User: The target is a T9SS C-terminal target domain-containing protein from Flavobacteriaceae, possibly just one domain of it.

Target sequence: MKQKYILYILFSLFISVSGIAQEKKNTSTKTDGIEGLQIFPNPVTNGRIYISTDQNSNSREVEIYDMLGKKVYEVTLYGNNKEINISNLNPGIYLIKVKENNTSATRKLVIK

Starting antibody Fv: VH: QVQLQQSRAELARPGASVKMSCKASGYTFTNYDAQWVKQRPGQALEWIGYISDNRGTNKNNQKFKDKATLTADKSSSTAYMQLSSLTSDDSAVYYCARITTAMEYWGQGTTLTVSS VL: DIVLTQSPAILSVTPGDSVSLSCRASQSIEFIMHWYQQRSHESPRLLITYLDLLLSGIPSRFSGNGSGTDFTLNINSVETEDFGMYFCQQAMDETHTFGGGTKLEIK

Folding the sequences together gives this model.
């Protein structure tokens, strides 16, 4: 049971780093702004995503944009809160921007 | 089957205004987000802006701020674009579109000819 | 405004050839690049969004790559239906600028 969760976490991190074959260029524009940034699951089906980083931060700003460039979601996460509820967003491809410690990173987000 | 049907070609005089329509059918939209694109003959595409029907929010390319007014009527699933103070530079084909990863729909284009 | 420069302006090829179309941005747009096809007398068609994501129904012979300011659309083994105009578009800022286009034509 702990092994299955560890395997899923490692698999998610592996996909984010080396499983980028499908989304190589998603991380090829890697800004080096946010070390260890993971946004999962992606694709998301249950309206809940998690943001993990290597840094200890008091807060991080999260913004989500649709393909028209319209901001459709924003939240500030405080402390160790990593969960974002996006169940109100329609299926589609989005941009998700994370800001932490005066740095930022942008990723593709696929909602199914 | 989803279709974006644009209004018929327009012939207008300089200084006039025209209002084009883009009606969606064959799909029930919960809101109507549409974008508009201009193309002069043999030229590149130009993004005009979008209208979101869930809040009436518009965003225009600054270049078209005083030229194009975007509106929508959710009950008829129709987006509108009004072009004002027409000049010959406004002669072009104008497309409406809805583009998401779940949907890609383009109208057939409306040709505007501005001539004295 | 972010300017997109496409090259070449015209690319003449024989069906079966593999080609690459270039788009260069005047400043970094990261990966926020879209590619469109427009056949003669037709509406534009979105092929690729956010650098390298193919839209549903787009043949796998189309692919995109690049980063920052230099971007490429690849067509492996051009088919007769592929001839037409190709436009890149940035959506990094509010202007959503298109490139000037590359015409892909039969040799």
């Amino acid at each position: 049971m702990k092994q299955k969760y560890i395997l899923y976490i490692l698999f998610s991190l592996f996909i984010s780093v080396s499983g980028i074959a499908q989304e190589k260029k998603n991380t090829s524009t890697k800004t080096d702004g946010i070390e260890g940034l993971q946004i999962f699951p992606n694709p998301v089906t249950n309206g809940r995503i998690y943001i993990s980083t290597d840094q200890n931060s008091n807060s991080r700003e999260v913004e989500i944009y649709d393909m028209l460039g319209k901001k459709v979601y924003e939240v500030t996460l405080y402390g160790n809160n990593k969960e974002i509820n996006i169940s109100n967003l329609n299926p589609g491809i989005y941009l998700i921007k994370v800001k932490e410690n005066n740095t930022s990173a942008t990723r593709k987000l696929v909602i199914k | 089957q989803v279709q974006l049907q644009q209004s018929r070609a327009e012939l207008a005089r300089p200084g006039a205004s025209v209002k084009m329509s883009c009606k969606a059918s064959g799909y029930t939209f919960t809101n109507y987000d549409a974008q508009w694109v201009k193309q002069r003959p043999g030229q590149a595409l130009e993004w005009i802006g979008y209208i979101s029907d869930n809040r009436g929010t518009n965003k225009n390319n600054q270049k078209f701020k005083d030229k194009a007014t975007l509106t929508a009527d959710k009950s008829s699933s129709t987006a509108y674009m009004q072009l004002s103070s027409l000049t010959s530079d406004d002669s072009a084909v104008y497309y409406c579109a809805r583009i998401t990863t779940a949907m890609e729909y383009w109208g057939q284009g409306t040709t505007l000819t501005v001539s004295s | 405004d972010i300017v997109l420069t496409q090259s070449p302006a015209i690319l003449s090829v024989t069906p079966g050839d593999s080609v690459s179309l270039s788009c260069r941005a005047s400043q970094s747009i990261e990966f926020i690049m879209h590619w469109y096809q427009q056949r003669s007398h037709e509406s534009p068609r979105l092929l690729i969004t956010y650098l390298d994501l193919l839209l549903s129904g787009i043949p796998s012979r189309f692919s995109g790559n690049g980063s920052g300011t230099d971007f490429t659309l690849n067509i492996n083994s051009v088919e007769t239906e592929d001839f037409g105009m190709y436009f890149c578009q940035q959506a990094m800022d509010e202007t959503h600028t298109f490139g000037g286009g590359t015409k892909l034509e039969i040799k």

Where is the site?

Reply: It centres on the target's D66–K70 loop, the N90–P91 loop and strands including G92–L95 and K108–V110. Antibody residues carry HC or LC, for heavy or light chain, numbered sequentially along each; unprefixed residues are the target's. All structures and outcomes here are computer predictions, untested by experiment.

User: What do LC T49E and LC D52S do to the starting design?

Reply: They come out behind in the prediction. LC T49 rests against M67 and LC D52 forms a salt bridge with K108. The variant has no reliable pose, but adding charge beside methionine and removing an ion pair are both plausible costs.

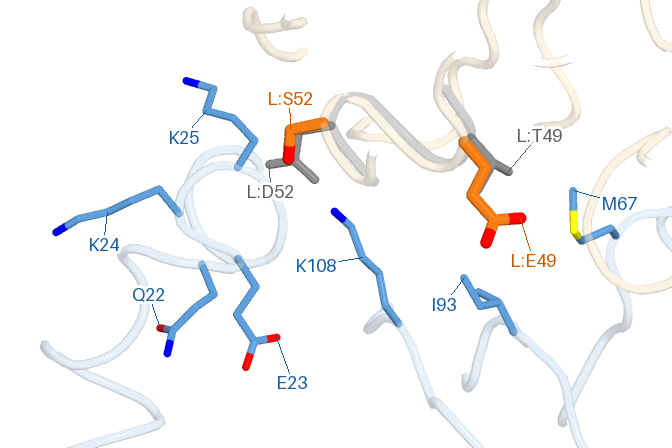
LC T49E and LC D52S overlaid on the earlier pose near M67 and K108, with old side chains gray, new ones orange and target residues blue. Throughout, dashed lines are the polar contacts of just the one model drawn; the text goes by what most predictions agree on, which may be fewer bonds.

User: And HC Y50N with HC N54I?

Reply: The pair is expected to hurt. HC Y50 lies against L68 and K70, while HC N54 has no consistent contact. The new pose is uncertain; asparagine may be too small to replace the ring.

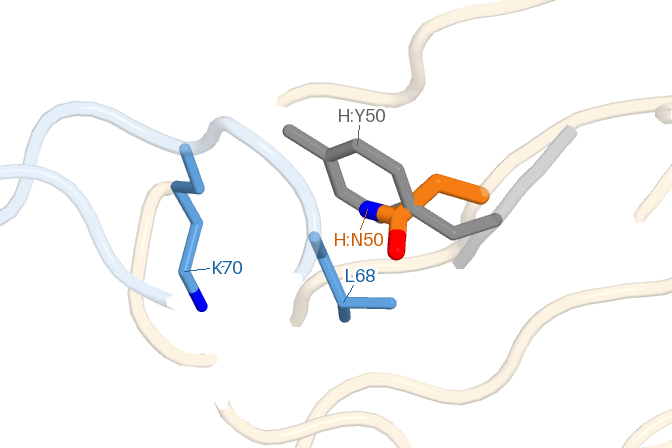
HC Y50N overlaid on the earlier pose, with L68 and K70.

User: What about HC D33Q and LC H96Y?

Reply: That is a predicted loss, with no dependable pose. HC D33 touches L68 and pairs with K70, despite the like-charged D66 nearby; LC H96 only grazes L68. Neutral glutamine cannot keep that salt bridge.

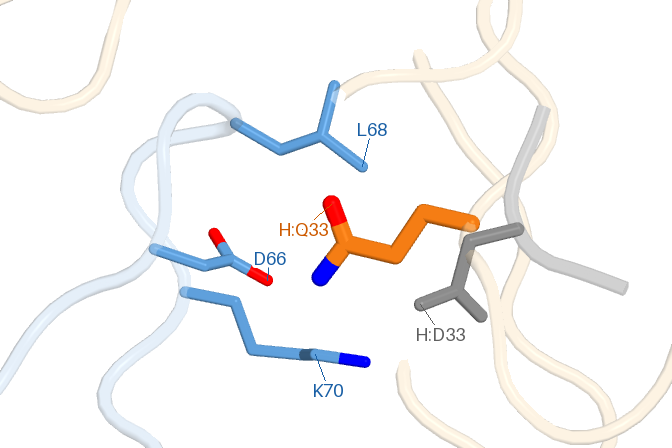
HC D33Q overlaid on the earlier pose, with D66, L68 and K70.

User: How do LC F31Y and LC D52L fare?

Reply: They are inferior by the score, so the start remains the incumbent. LC F31 contacts L95 and T106–K108. The variant cannot be placed confidently, though giving up LC D52's charge beside K108 is again a suspect.

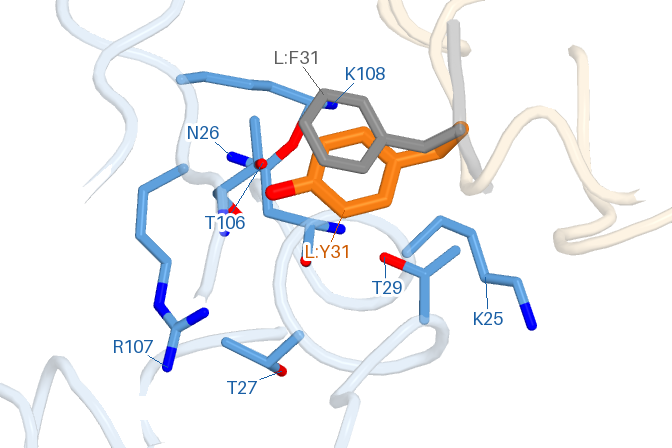
LC F31Y overlaid on the earlier pose, with T106, R107 and K108.

User: What happens with HC A102L and LC A91P?

Reply: They come out ahead in the prediction and form the new incumbent. The contacts don't explain why: HC A102 brushed P91, neither new residue holds a steady contact, and the shifted pose loses HC T101's hydrogen bond and packing with I93.

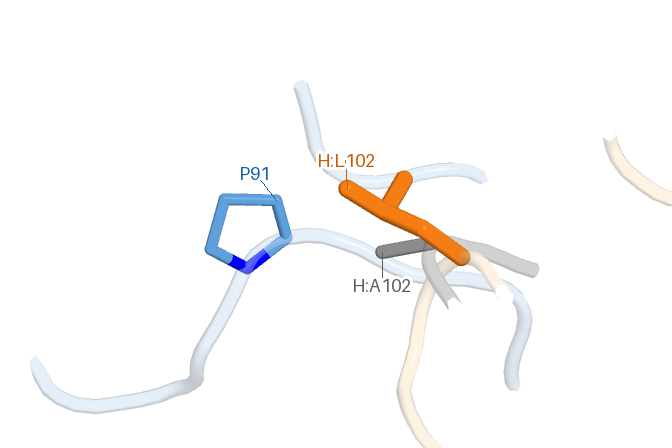
HC A102L, with target P91.

User: Next, HC T101G and LC L53Y?

Reply: This trial is a predicted gain, and both replacements stay. In CDR-H3, HC G101 only skims P91, where threonine packed. LC Y53 keeps I93 and trades K108 for V110, plausibly suiting a broad ring to a hydrophobic surface. As the pose shifts, HC S52 hydrogen-bonds to K70 and HC L102 reaches K112.

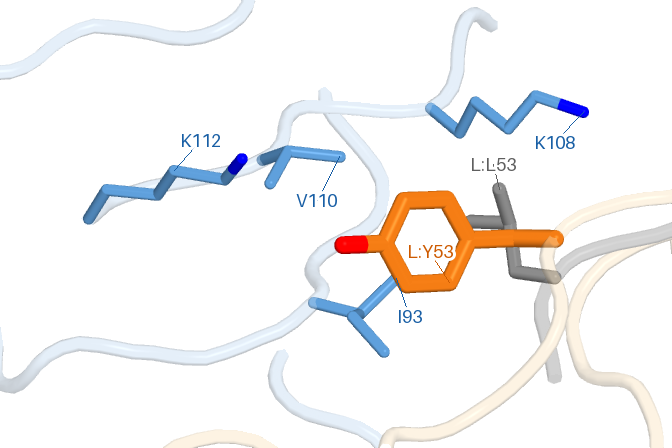
LC L53Y, with I93, K108 and V110.

User: And HC S52H with HC L102I?

Reply: They are expected to help and join the incumbent. HC H52 gives up the K70 hydrogen bond, while HC I102 sits on P91 and G92 instead of G92, I93 and K112. The repositioned HC T100 hydrogen-bonds to P91's backbone, and HC N31 and HC Y32 engage N90, perhaps outweighing the lost contacts.

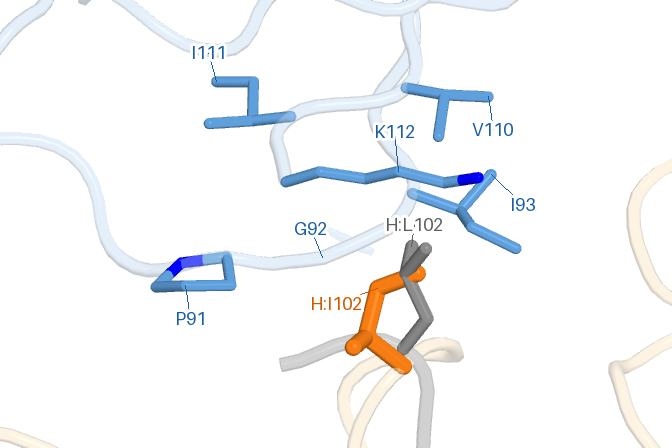
HC L102I, with the old binder overlaid on the new pose near P91, G92 and I93.

User: What of HC T100I and LC Y50N?

Reply: The predicted loss is large, and no reliable pose emerges. HC T100 hydrogen-bonds to the backbone of P91 and I93, and LC Y50 spans M67, I93, L95 and K108. Losing threonine's hydroxyl or tyrosine's wide face could each be costly.

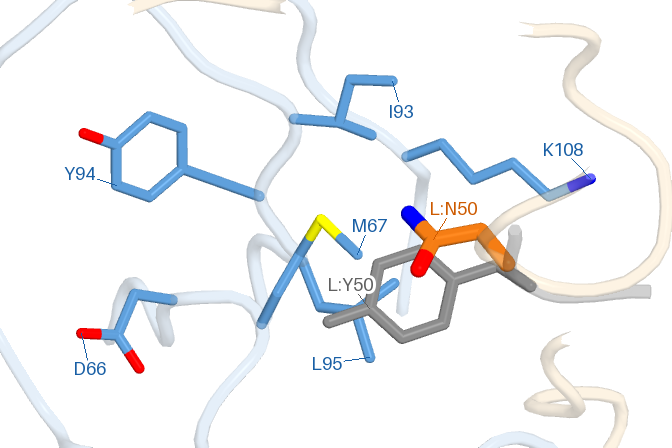
LC Y50N overlaid on the earlier pose, with M67, I93, L95 and K108.

User: How about HC T100Y with LC I32M?

Reply: They come out far behind in the prediction. LC M32 reaches L95, where isoleucine had no steady contact, but HC Y100 loses threonine's hydrogen bonds and HC I102 leaves P91. Tyrosine may be too bulky to sit against this backbone.

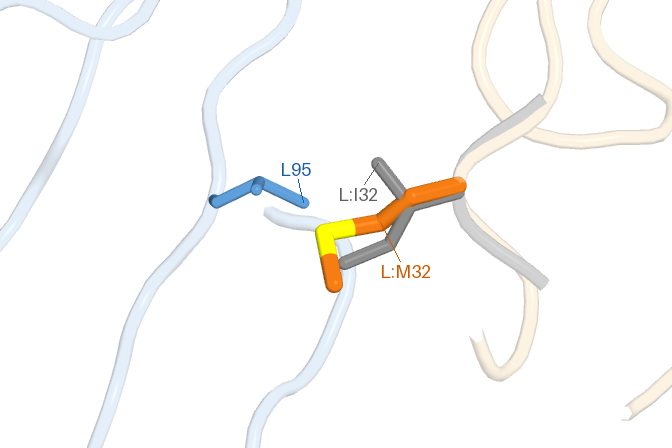
LC I32M, with the old binder overlaid on the new pose near L95.

User: And HC D33E, HC T100R and LC M92F together?

Reply: They are predicted to be very harmful, leaving the pose uncertain. Glutamate keeps HC D33's charge but lengthens it near D66 and K70, and arginine replaces the compact HC T100. LC M92 only grazed I6 and L7. The blame cannot be divided.

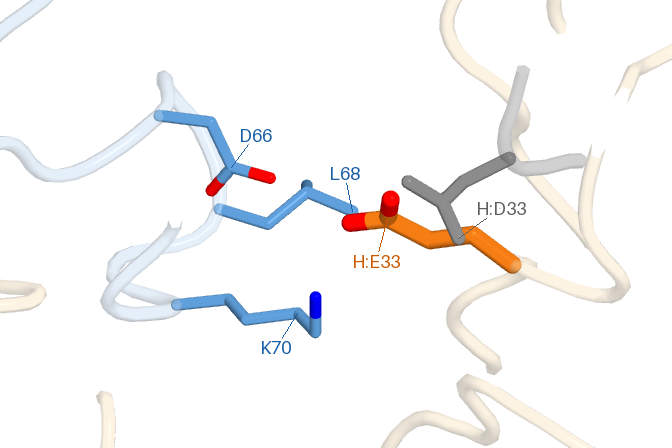
HC D33E, with D66, L68 and K70.

User: What do HC Y32P and HC D33L do?

Reply: They are expected to hurt. In a different pose, HC P32 touches L68 whereas tyrosine lay on N90, and HC L33 holds no steady contact. The lost K70 salt bridge probably contributes.

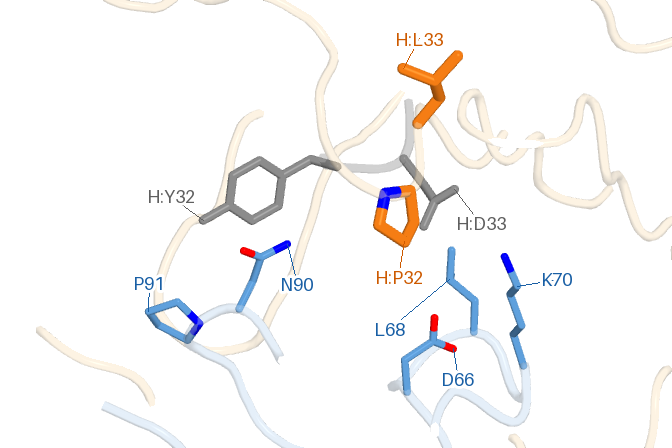
HC Y32P and HC D33L, with L68, K70 and N90.

User: What about LC F31L, LC I32F and LC H96L?

Reply: The trio is superior by the score and carries forward. LC L31 touches T106 instead of K108, and LC L96 retains L68. LC F32 covers Y65, L95 and K97, which isoleucine did not steadily reach, so its ring may fill unused space. In the shifted pose LC E30 pairs with K97 and LC H34 hydrogen-bonds to M67's backbone, although LC Y50 loses its hydrogen bond to K108.

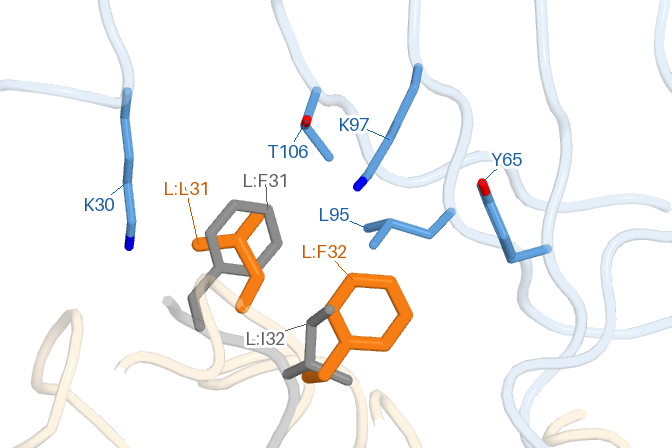
LC F31L and LC I32F, with the old binder overlaid on the new pose near Y65, L95, K97 and T106.

User: Then HC D53P with HC I102L?

Reply: It is a predicted loss. HC position 53 has no steady contact either way. HC L102 adds K112 to its neighbours, but HC T100's hydrogen bond to P91 and LC Y50's packing against I93 disappear, which may matter more.

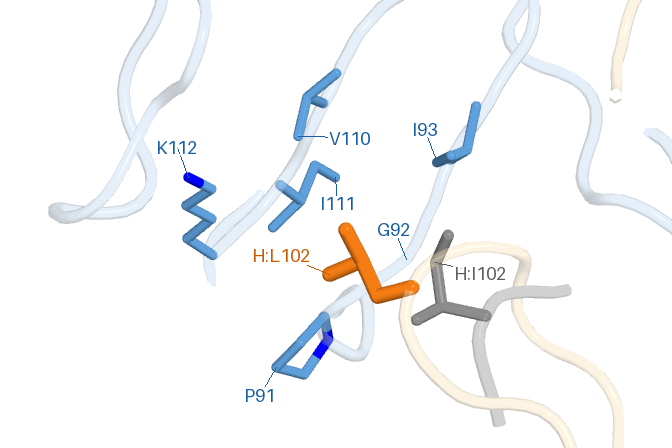
HC I102L, with P91, G92, I93 and K112.

User: And HC I102L with HC H52D?

Reply: This also comes out behind in the prediction. HC D52 gains a salt bridge to K70 that histidine lacked, and leucine again reaches K112 as the pose shifts. These added contacts leave the result unexplained.

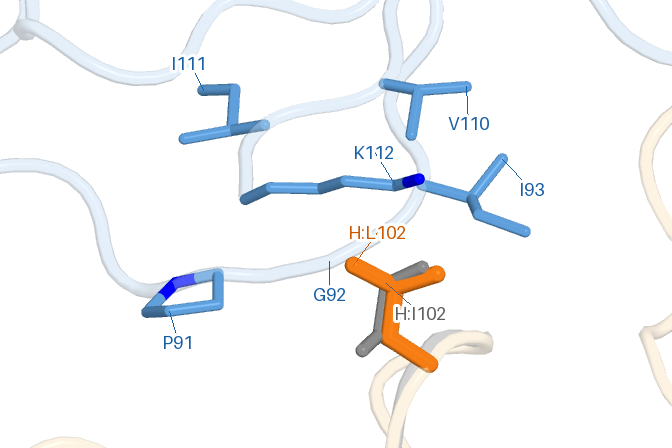
HC I102L, with the old binder overlaid on the new pose near P91, I93 and K112.

User: How do HC Y50F and LC D52T fare?

Reply: They are far inferior by the score. HC F50 still lies against L68 and K70, while LC T52 turns the K108 salt bridge into a hydrogen bond. The missing charge fits the earlier losses there, though tyrosine's hydroxyl could matter too.

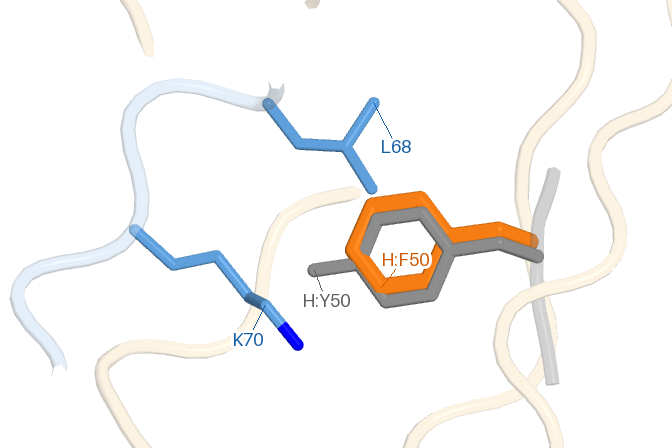
HC Y50F, with L68 and K70.

User: What about HC T100N, HC G101L and LC L51Y?

Reply: They are expected to hurt badly. HC L101 and LC Y51, replacing residues that hardly touched the target, meet P91 and K108 respectively. But HC N100 loses threonine's hydrogen bonds, and HC N31 and HC Y32 leave N90. Extra bulk may displace CDR-H3.

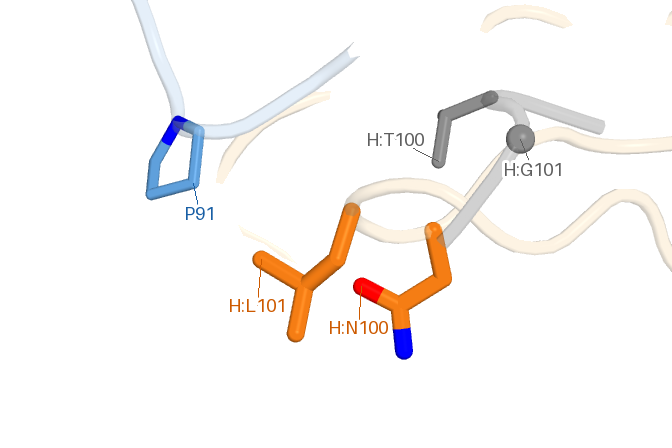
HC T100N and HC G101L, with the old binder overlaid on the new pose near P91.

User: And HC T100S, HC I102L and LC M33L?

Reply: They are predicted to be harmful. HC S100 keeps a hydroxyl yet loses the hydrogen bonds, so threonine's branched shape may help position it. HC L102 slips off P91 and I93, and LC position 33 has no steady contact before or after.

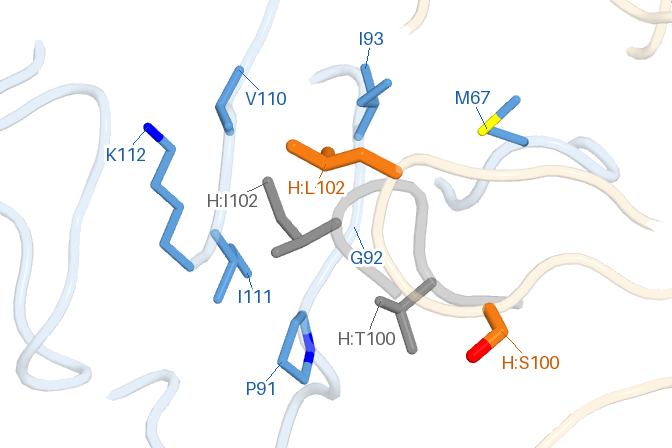
HC I102L and HC T100S, with P91, G92, I93 and K112.

User: Which design is best overall?

Reply: The incumbent, which is far ahead of the start in the prediction and has a confidently modelled interface. It carries HC S52H, HC T101G, HC A102I, LC F31L, LC I32F, LC L53Y, LC A91P and LC H96L.

Final sequences: VH: QVQLQQSRAELARPGASVKMSCKASGYTFTNYDAQWVKQRPGQALEWIGYIHDNRGTNKNNQKFKDKATLTADKSSSTAYMQLSSLTSDDSAVYYCARITGIMEYWGQGTTLTVSS VL: DIVLTQSPAILSVTPGDSVSLSCRASQSIELFMHWYQQRSHESPRLLITYLDYLLSGIPSRFSGNGSGTDFTLNINSVETEDFGMYFCQQPMDETLTFGGGTKLEIK

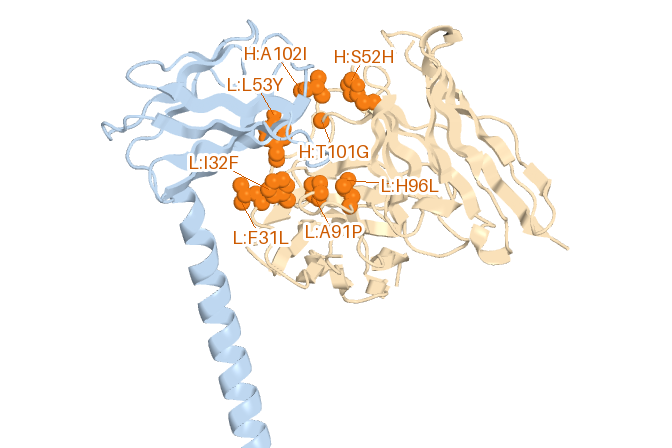
The final complex, with the target pale blue, the binder pale orange and side chains differing from the start as orange spheres.

User: What does this target want from a binder?

Reply: Replacements always came in groups, so individual credit is inferred. The predictions favor aromatic and aliphatic cover over the hydrophobic surface: LC Y50 across M67, I93 and L95, LC F32 on Y65 and L95, LC Y53 on I93 and V110, and HC Y50 and LC L96 on L68. Around it they favor acids facing lysines: HC D33 with K70, LC D52 with K108 and LC E30 with K97.

Along P91–I93 they favor a compact CDR-H3, with threonine at HC 100 for backbone hydrogen bonds, followed by glycine and isoleucine. They argue against replacing HC T100, HC D33, LC D52 or either Y50, restoring leucine at HC 102, or adding contacts at the expense of those backbone hydrogen bonds.